# Fitting a nanobody to the strands of an ACT domain protein

A lysine sits where a strand of this target gives way to a loop, offering both a long hydrocarbon stem and a positively charged tip. It belongs to an ACT domain-containing protein from Silvanigrellaceae, and the sequence here may be just one domain of that protein.

Target sequence: MKSTYVISIIAENSLDVFQRLSNVFLRNRLLIDQFKFERSKQNFNTNFYIELEIDEIKVEKIVKQLSKIIELTTVKAKLKNHVKSINKEVYVCQN

Starting nanobody (VHH): QVQLVESGGGLVQPGRSLRLSCAASGYISSISSMAWYRQAPGKQRELVASIFSDGLTDYADSVKGRFTISRDNGKNTVYLQMNSLKPEDTAVYYCNVEFEDYWGQGTQVTVSS

Every structure and binding effect below was computed rather than measured. Each round mutated the best binder so far, called the baseline, within its three recognition loops, CDR1, CDR2 and CDR3.

## The aromatic pair in CDR2

Round 1 made two binder mutations, F52W and S53Y. The starting design had no dependable pose, so the old residues had no contacts to assign. The double mutant was predicted to bind more tightly and became the baseline. W52 lay against target V6, K78 and K80, the lysine at the start of the loop. Y53 hydrogen-bonded to target Q34 and rested on K36 and Y49. Broad rings probably suited the lysine stems and nonpolar surface here, although neither mutation could be credited alone.

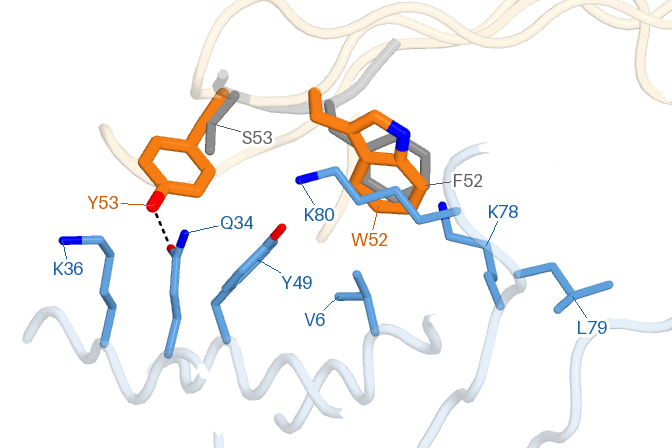
F52W and S53Y, with old side chains in gray, new ones in orange, and target residues including V6, Q34, Y49 and K80 in blue. These views use one predicted model apiece and draw its polar contacts as dashes; the text follows the consensus of the predictions, so the two can differ.

## CDR3 and CDR1 along the strands

In round 2, E98D shortened a CDR3 glutamate that touched and hydrogen-bonded to target S8 and formed a salt bridge with K78. Computed binding went down sharply, and no reliable pose emerged. Aspartate kept the charge but gave up a carbon, so it may have been too short to reach those partners.

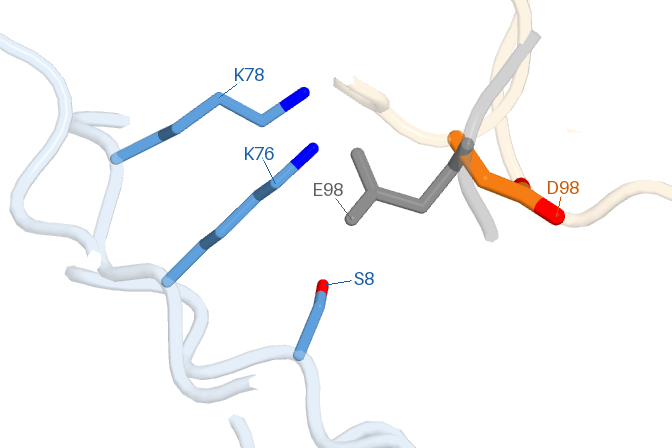
E98D laid onto the earlier pose, beside target S8, K76 and K78.

Round 3 tried I31Y in CDR1, where isoleucine nestled among target K36, F37, N47, F48 and Y49. The variant underperformed badly in silico and could not be placed with confidence. A long, rigid tyrosine probably did not fit the space that the compact, branched side chain had filled.

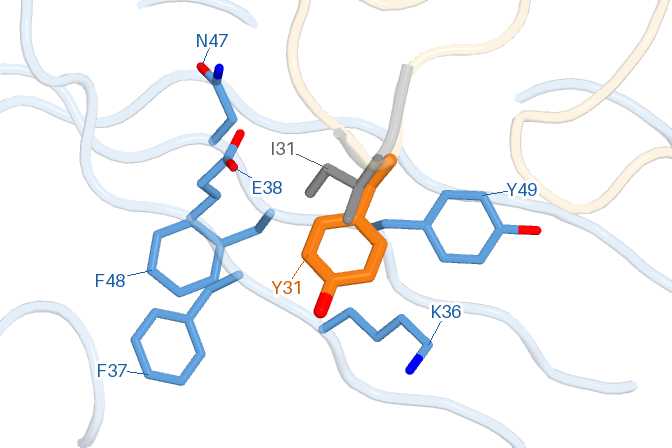
I31Y laid onto the earlier pose, among target K36, F37, N47, F48 and Y49.

F99W, in round 4, enlarged a CDR3 ring that leaned on target S8, I9, I10, N47 and F48. The predicted effect was strongly negative, leaving no trustworthy pose. Tryptophan was still aromatic, but its fused rings may have been too wide for this patch.

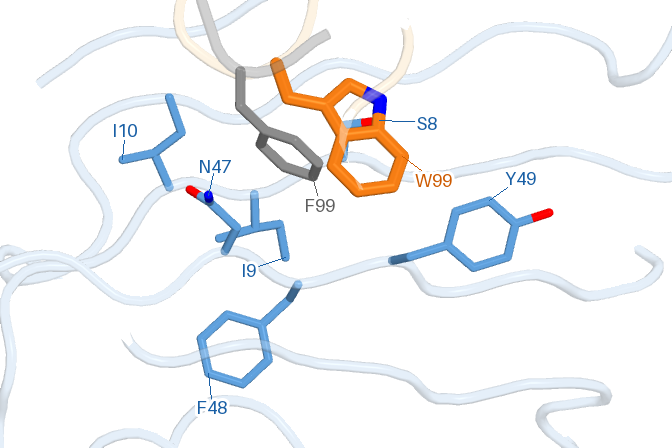
F99W beside target S8, I9, I10, N47 and F48.

Round 5 made Y27T, replacing a CDR1 tyrosine that hydrogen-bonded to target E38. The result was inferior by the score, and its placement was uncertain. Threonine also has a hydroxyl, but holds it close to the backbone, probably too far from the glutamate.

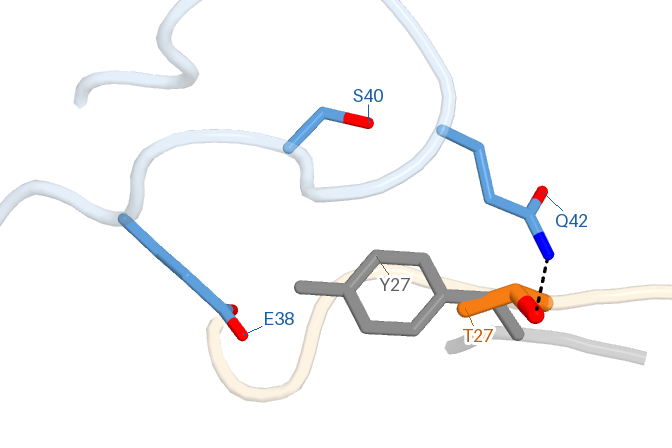
Y27T near target E38, S40 and Q42.

Round 6 returned to the binder ring lying on the target's S8 to I10 stretch, N47 and F48, this time with F99Q. This variant was predicted to bind far more weakly and had no convincing pose. A flexible, polar amide was presumably a poor substitute for a flat nonpolar face.

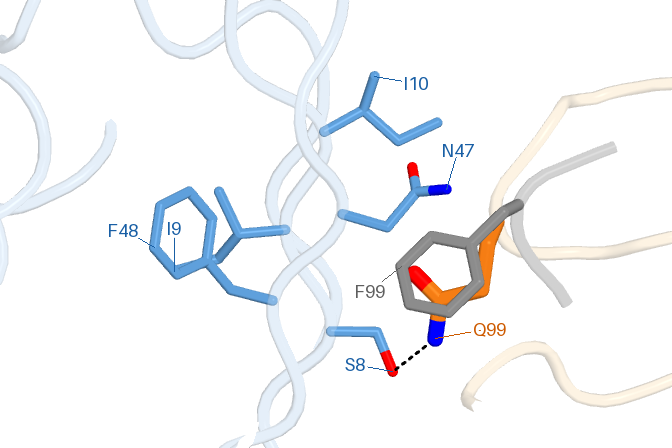
F99Q beside target S8, I9, I10, N47 and F48.

In round 7, S32A removed the hydroxyl from a CDR1 serine with no consistent target contact. The mutant outperformed the baseline in silico and replaced it. Alanine made no lasting contact either, so the contacts did not explain the gain. An effect on the loop's own shape was one possibility.

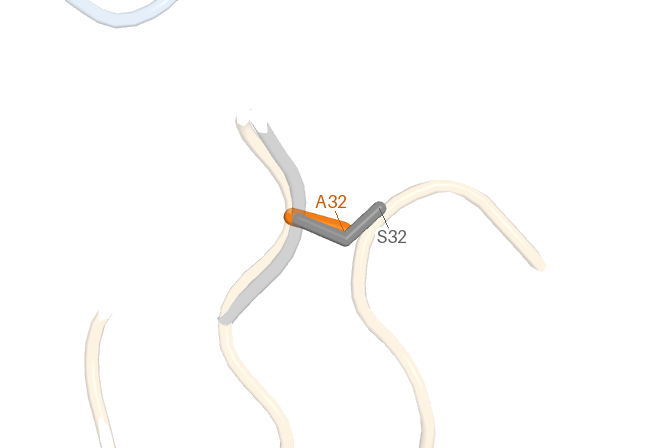
S32A, with no target residue close enough to be drawn.

Round 8 introduced a charge with I31D, at the isoleucine surrounded by target K36, F37 and N47 to Y49. Computed binding fell steeply, with no clear pose. Aspartate offered less nonpolar surface, and stripping water from its charge was likely costly even with a lysine nearby.

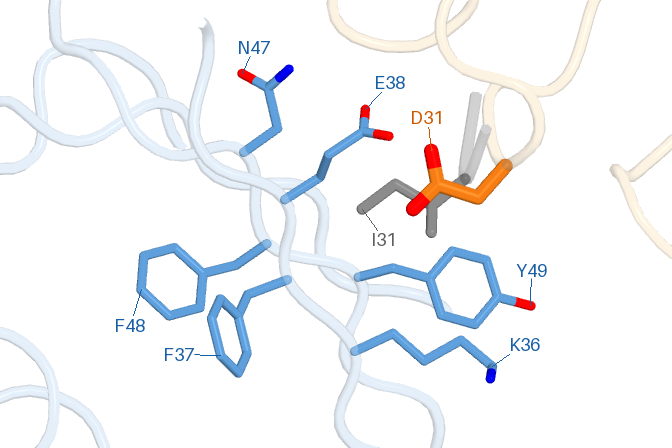
I31D laid onto the earlier pose, among target K36, F37, E38 and Y49.

## Around the target's K78 and K80

D54E, in round 9, lengthened a CDR2 aspartate that formed a salt bridge with target K80 while sitting near the like-charged E51. The mutant was far inferior by the score and lacked a dependable pose. Since the charge was unchanged, geometry was the likelier problem: the extra carbon may have pushed the acid out of position.

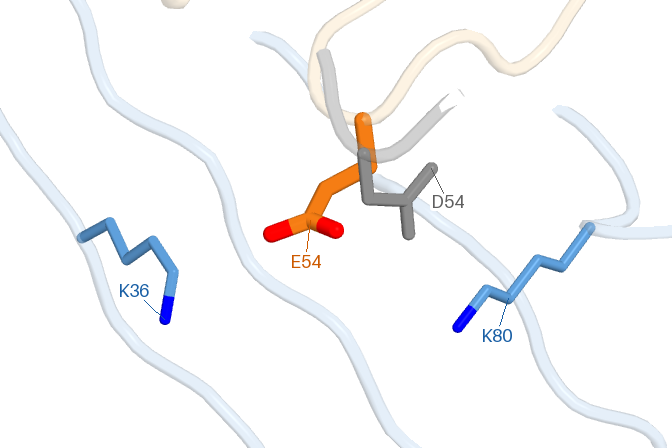
D54E near target K36 and K80.

Round 10 combined W52Y and F99Y. In the baseline, W52 touched target V6, Y49, K78 and K80, and F99 touched target S8, I10 and N47. Together, their predicted effect was negative. Y52 kept only the K80 contact, whereas Y99 added target I9 and F48, with a hydrogen bond to the F48 backbone. Elsewhere, binder S50 gained a hydrogen bond to target K78, and binder K64 lost one to the target's V83 backbone. Losing the tryptophan's broad coverage may have outweighed the additions, but neither mutation was tested alone.

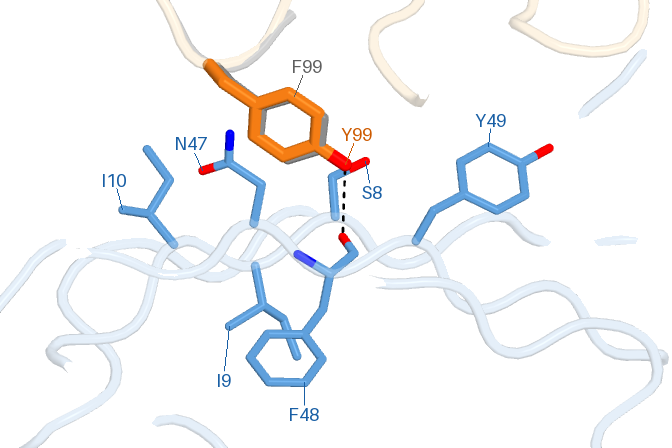
F99Y beside target S8, I9, I10, N47 and F48.

Round 11 tried D54N, neutralizing the aspartate that paired with target K80 near E51. The variant underperformed by a wide margin in silico, and its pose was unresolved. Any relief from repulsion apparently mattered less than the salt bridge. Taken with D54E, this suggested that the position needed both the charge and the short side chain.

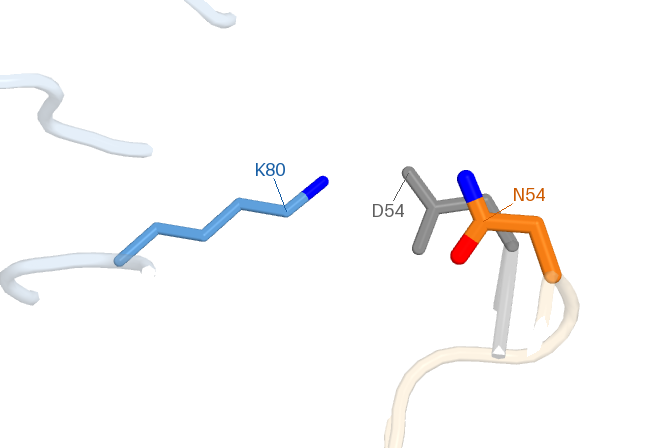
D54N laid onto the earlier pose, beside target K80.

In round 12, D58Q changed a CDR2 aspartate that touched target K80 and hydrogen-bonded to the backbone of N81 and H82. Computed binding stayed about level, and the baseline was retained. Glutamine instead hydrogen-bonded to the target's L79 backbone and touched I86, while binder E98 lost its packing against target S8. One set of contacts seemed to have been traded for another of similar worth.

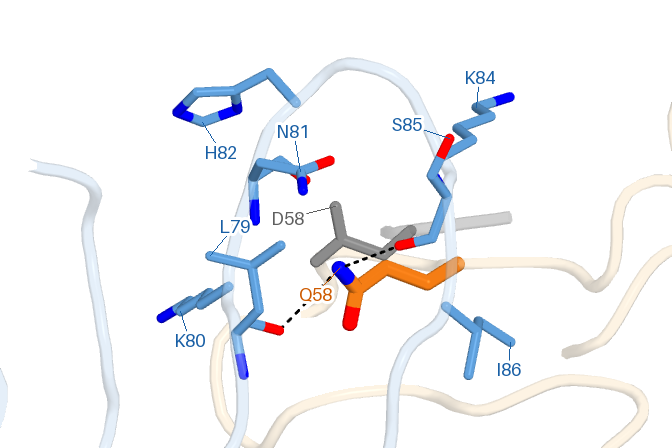
D58Q near target L79, K80, N81, H82 and I86.

Round 13 made E98Q at the glutamate linking CDR3 to target S8 and K78. The mutant was predicted to bind much more weakly and could not be reliably positioned. Glutamine kept the length without the charge, the reverse of E98D, so both properties probably mattered.

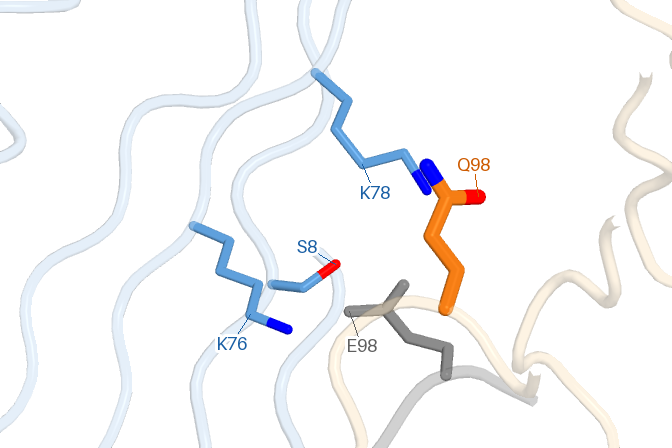
E98Q laid onto the earlier pose, beside target S8, K76 and K78.

## The CDR1 serines at target E38

S29N, in round 14, replaced a binder serine that hydrogen-bonded to target E38. The predicted effect was heavily negative, with no credible pose. Asparagine can donate hydrogen bonds too, but its larger amide may not have fitted where the small hydroxyl did.

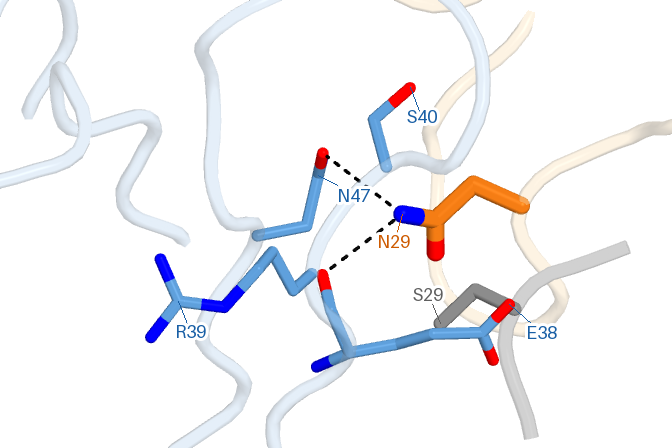
S29N near target E38, R39, S40 and N47.

Round 15 made the same swap next door, S30N, where serine hydrogen-bonded to target E38 through both backbone and side chain. The variant was roughly tied by the score and was not carried forward. Asparagine only grazed E38, which suggested that the bonds from this position were more dispensable than they looked.

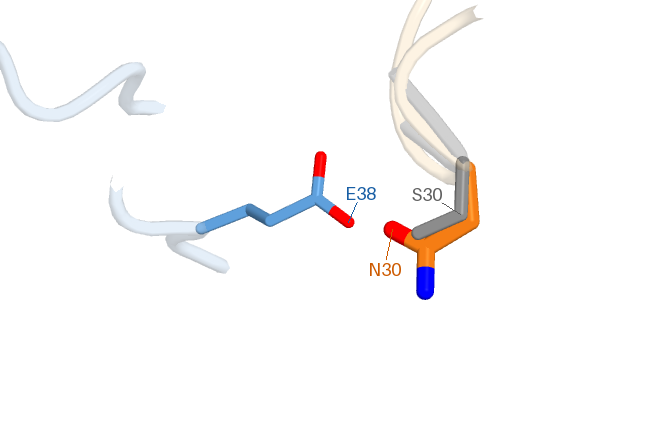
S30N beside target E38.

## CDR2 along the target's K80 loop

In round 16, D58A trimmed the aspartate that met target K80 and the backbone of N81 and H82. Computed binding went up, making this the new baseline. Alanine settled against target N81 and H82. Binder L47 now touched target V83, binder W52 hydrogen-bonded to the target's K80 backbone, and binder Y59 made a backbone-to-backbone hydrogen bond with V83, although binder K64 lost its bond to that residue. Since neutral glutamine had made little difference, small size probably counted for more than removing the charge, letting the backbones draw together.

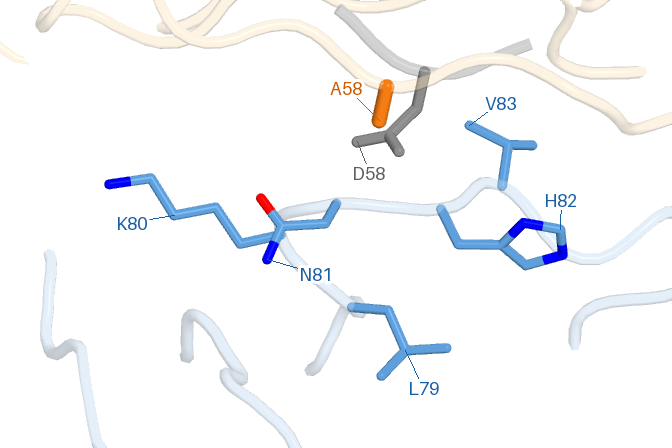
D58A beside target K80, N81, H82 and V83.

Round 17 tried L56D on a CDR2 leucine resting against target K80. The mutant was superior by the score and became the baseline. Aspartate kept that contact and added a salt bridge to the lysine. An acid likely suited this spot because it could engage the charged tip, which leucine could not.

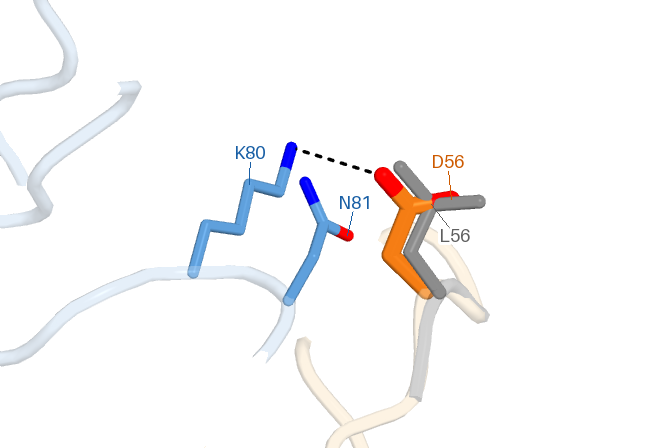
L56D beside target K80 and N81.

## The strands at target S8 and N47

E98Y, in round 18, put a ring in place of the glutamate, which in this baseline touched and hydrogen-bonded to target S8. The variant underperformed severely in silico. Tyrosine lay against target K78 and no longer met S8. Meanwhile, binder I31 picked up target E38, and binder Y27 lost contact with target K41. As with the other substitutions here, an acid of the proper reach appeared hard to replace.

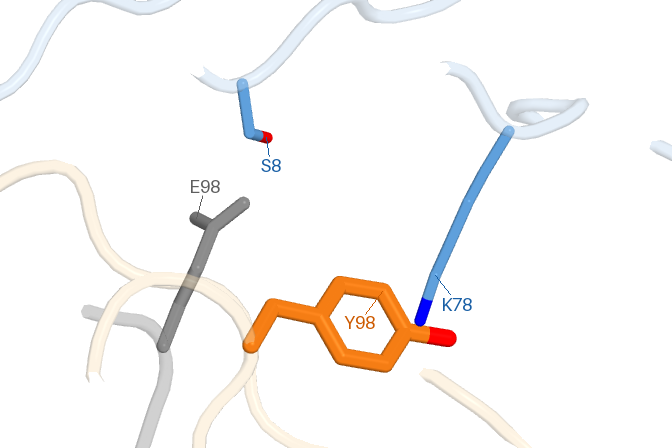
E98Y beside target S8 and K78.

Round 19 made I31V, taking one carbon from the isoleucine set among target K36, F37, N47, F48 and Y49. Computed binding dropped a long way. Valine touched only N47. Binder S29 gained a hydrogen bond to that residue, binder F99 left it and picked up target T74 and K76, and binder Y27 lost target K41. These scattered changes suggested that underfilling one spot had shifted the loops on the target.

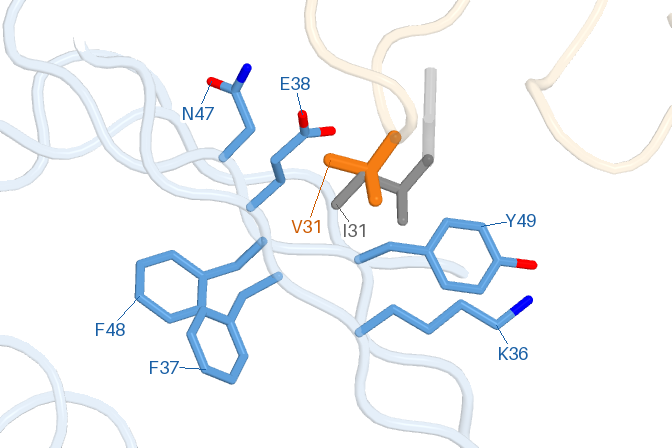
I31V among target K36, F37, N47, F48 and Y49.

## The whole interface

The best design came from round 17 and carried S32A, F52W, S53Y, L56D and D58A. It was predicted to bind far more tightly than the start, although confidence in its modelled interface was only moderate.

Final sequence: QVQLVESGGGLVQPGRSLRLSCAASGYISSIASMAWYRQAPGKQRELVASIWYDGDTAYADSVKGRFTISRDNGKNTVYLQMNSLKPEDTAVYYCNVEFEDYWGQGTQVTVSS

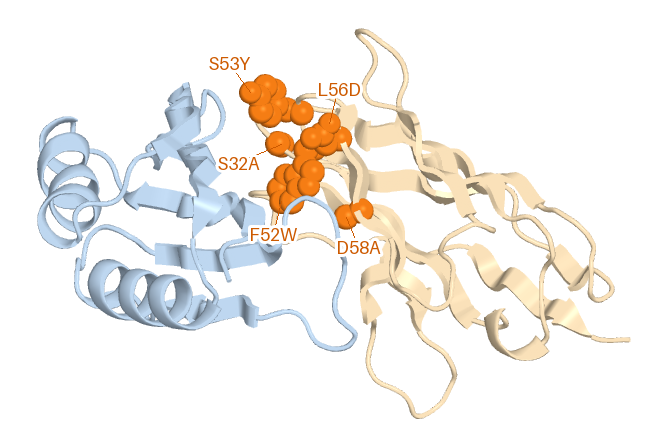
The final complex, with the target in pale blue, the binder in pale orange and side chains that differ from the start as orange spheres.

Around the target's K80, the predictions favored matching both parts of the lysine: tryptophan at binder position 52 to pack against it, and aspartates at 54 and 56 for its charge. Tyrosine at 53, introduced together with the tryptophan, extended the interface to target Q34, K36 and Y49. A small alanine was preferred at 58, against the target's loop, and also at 32, for reasons the contacts did not reveal.

Along the strands, the predictions favored keeping the binder's isoleucine at 31 and phenylalanine at 99 for nonpolar packing, glutamate at 98 facing target S8, and tyrosine at 27 and serine at 29 as hydrogen-bond donors to target E38. Position 30 tolerated asparagine. They argued against resizing the side chains at 31 and 99 or making them polar, shortening 27, enlarging 29, and changing the length or charge of the acids at 54 and 98, however conservative the swap looked.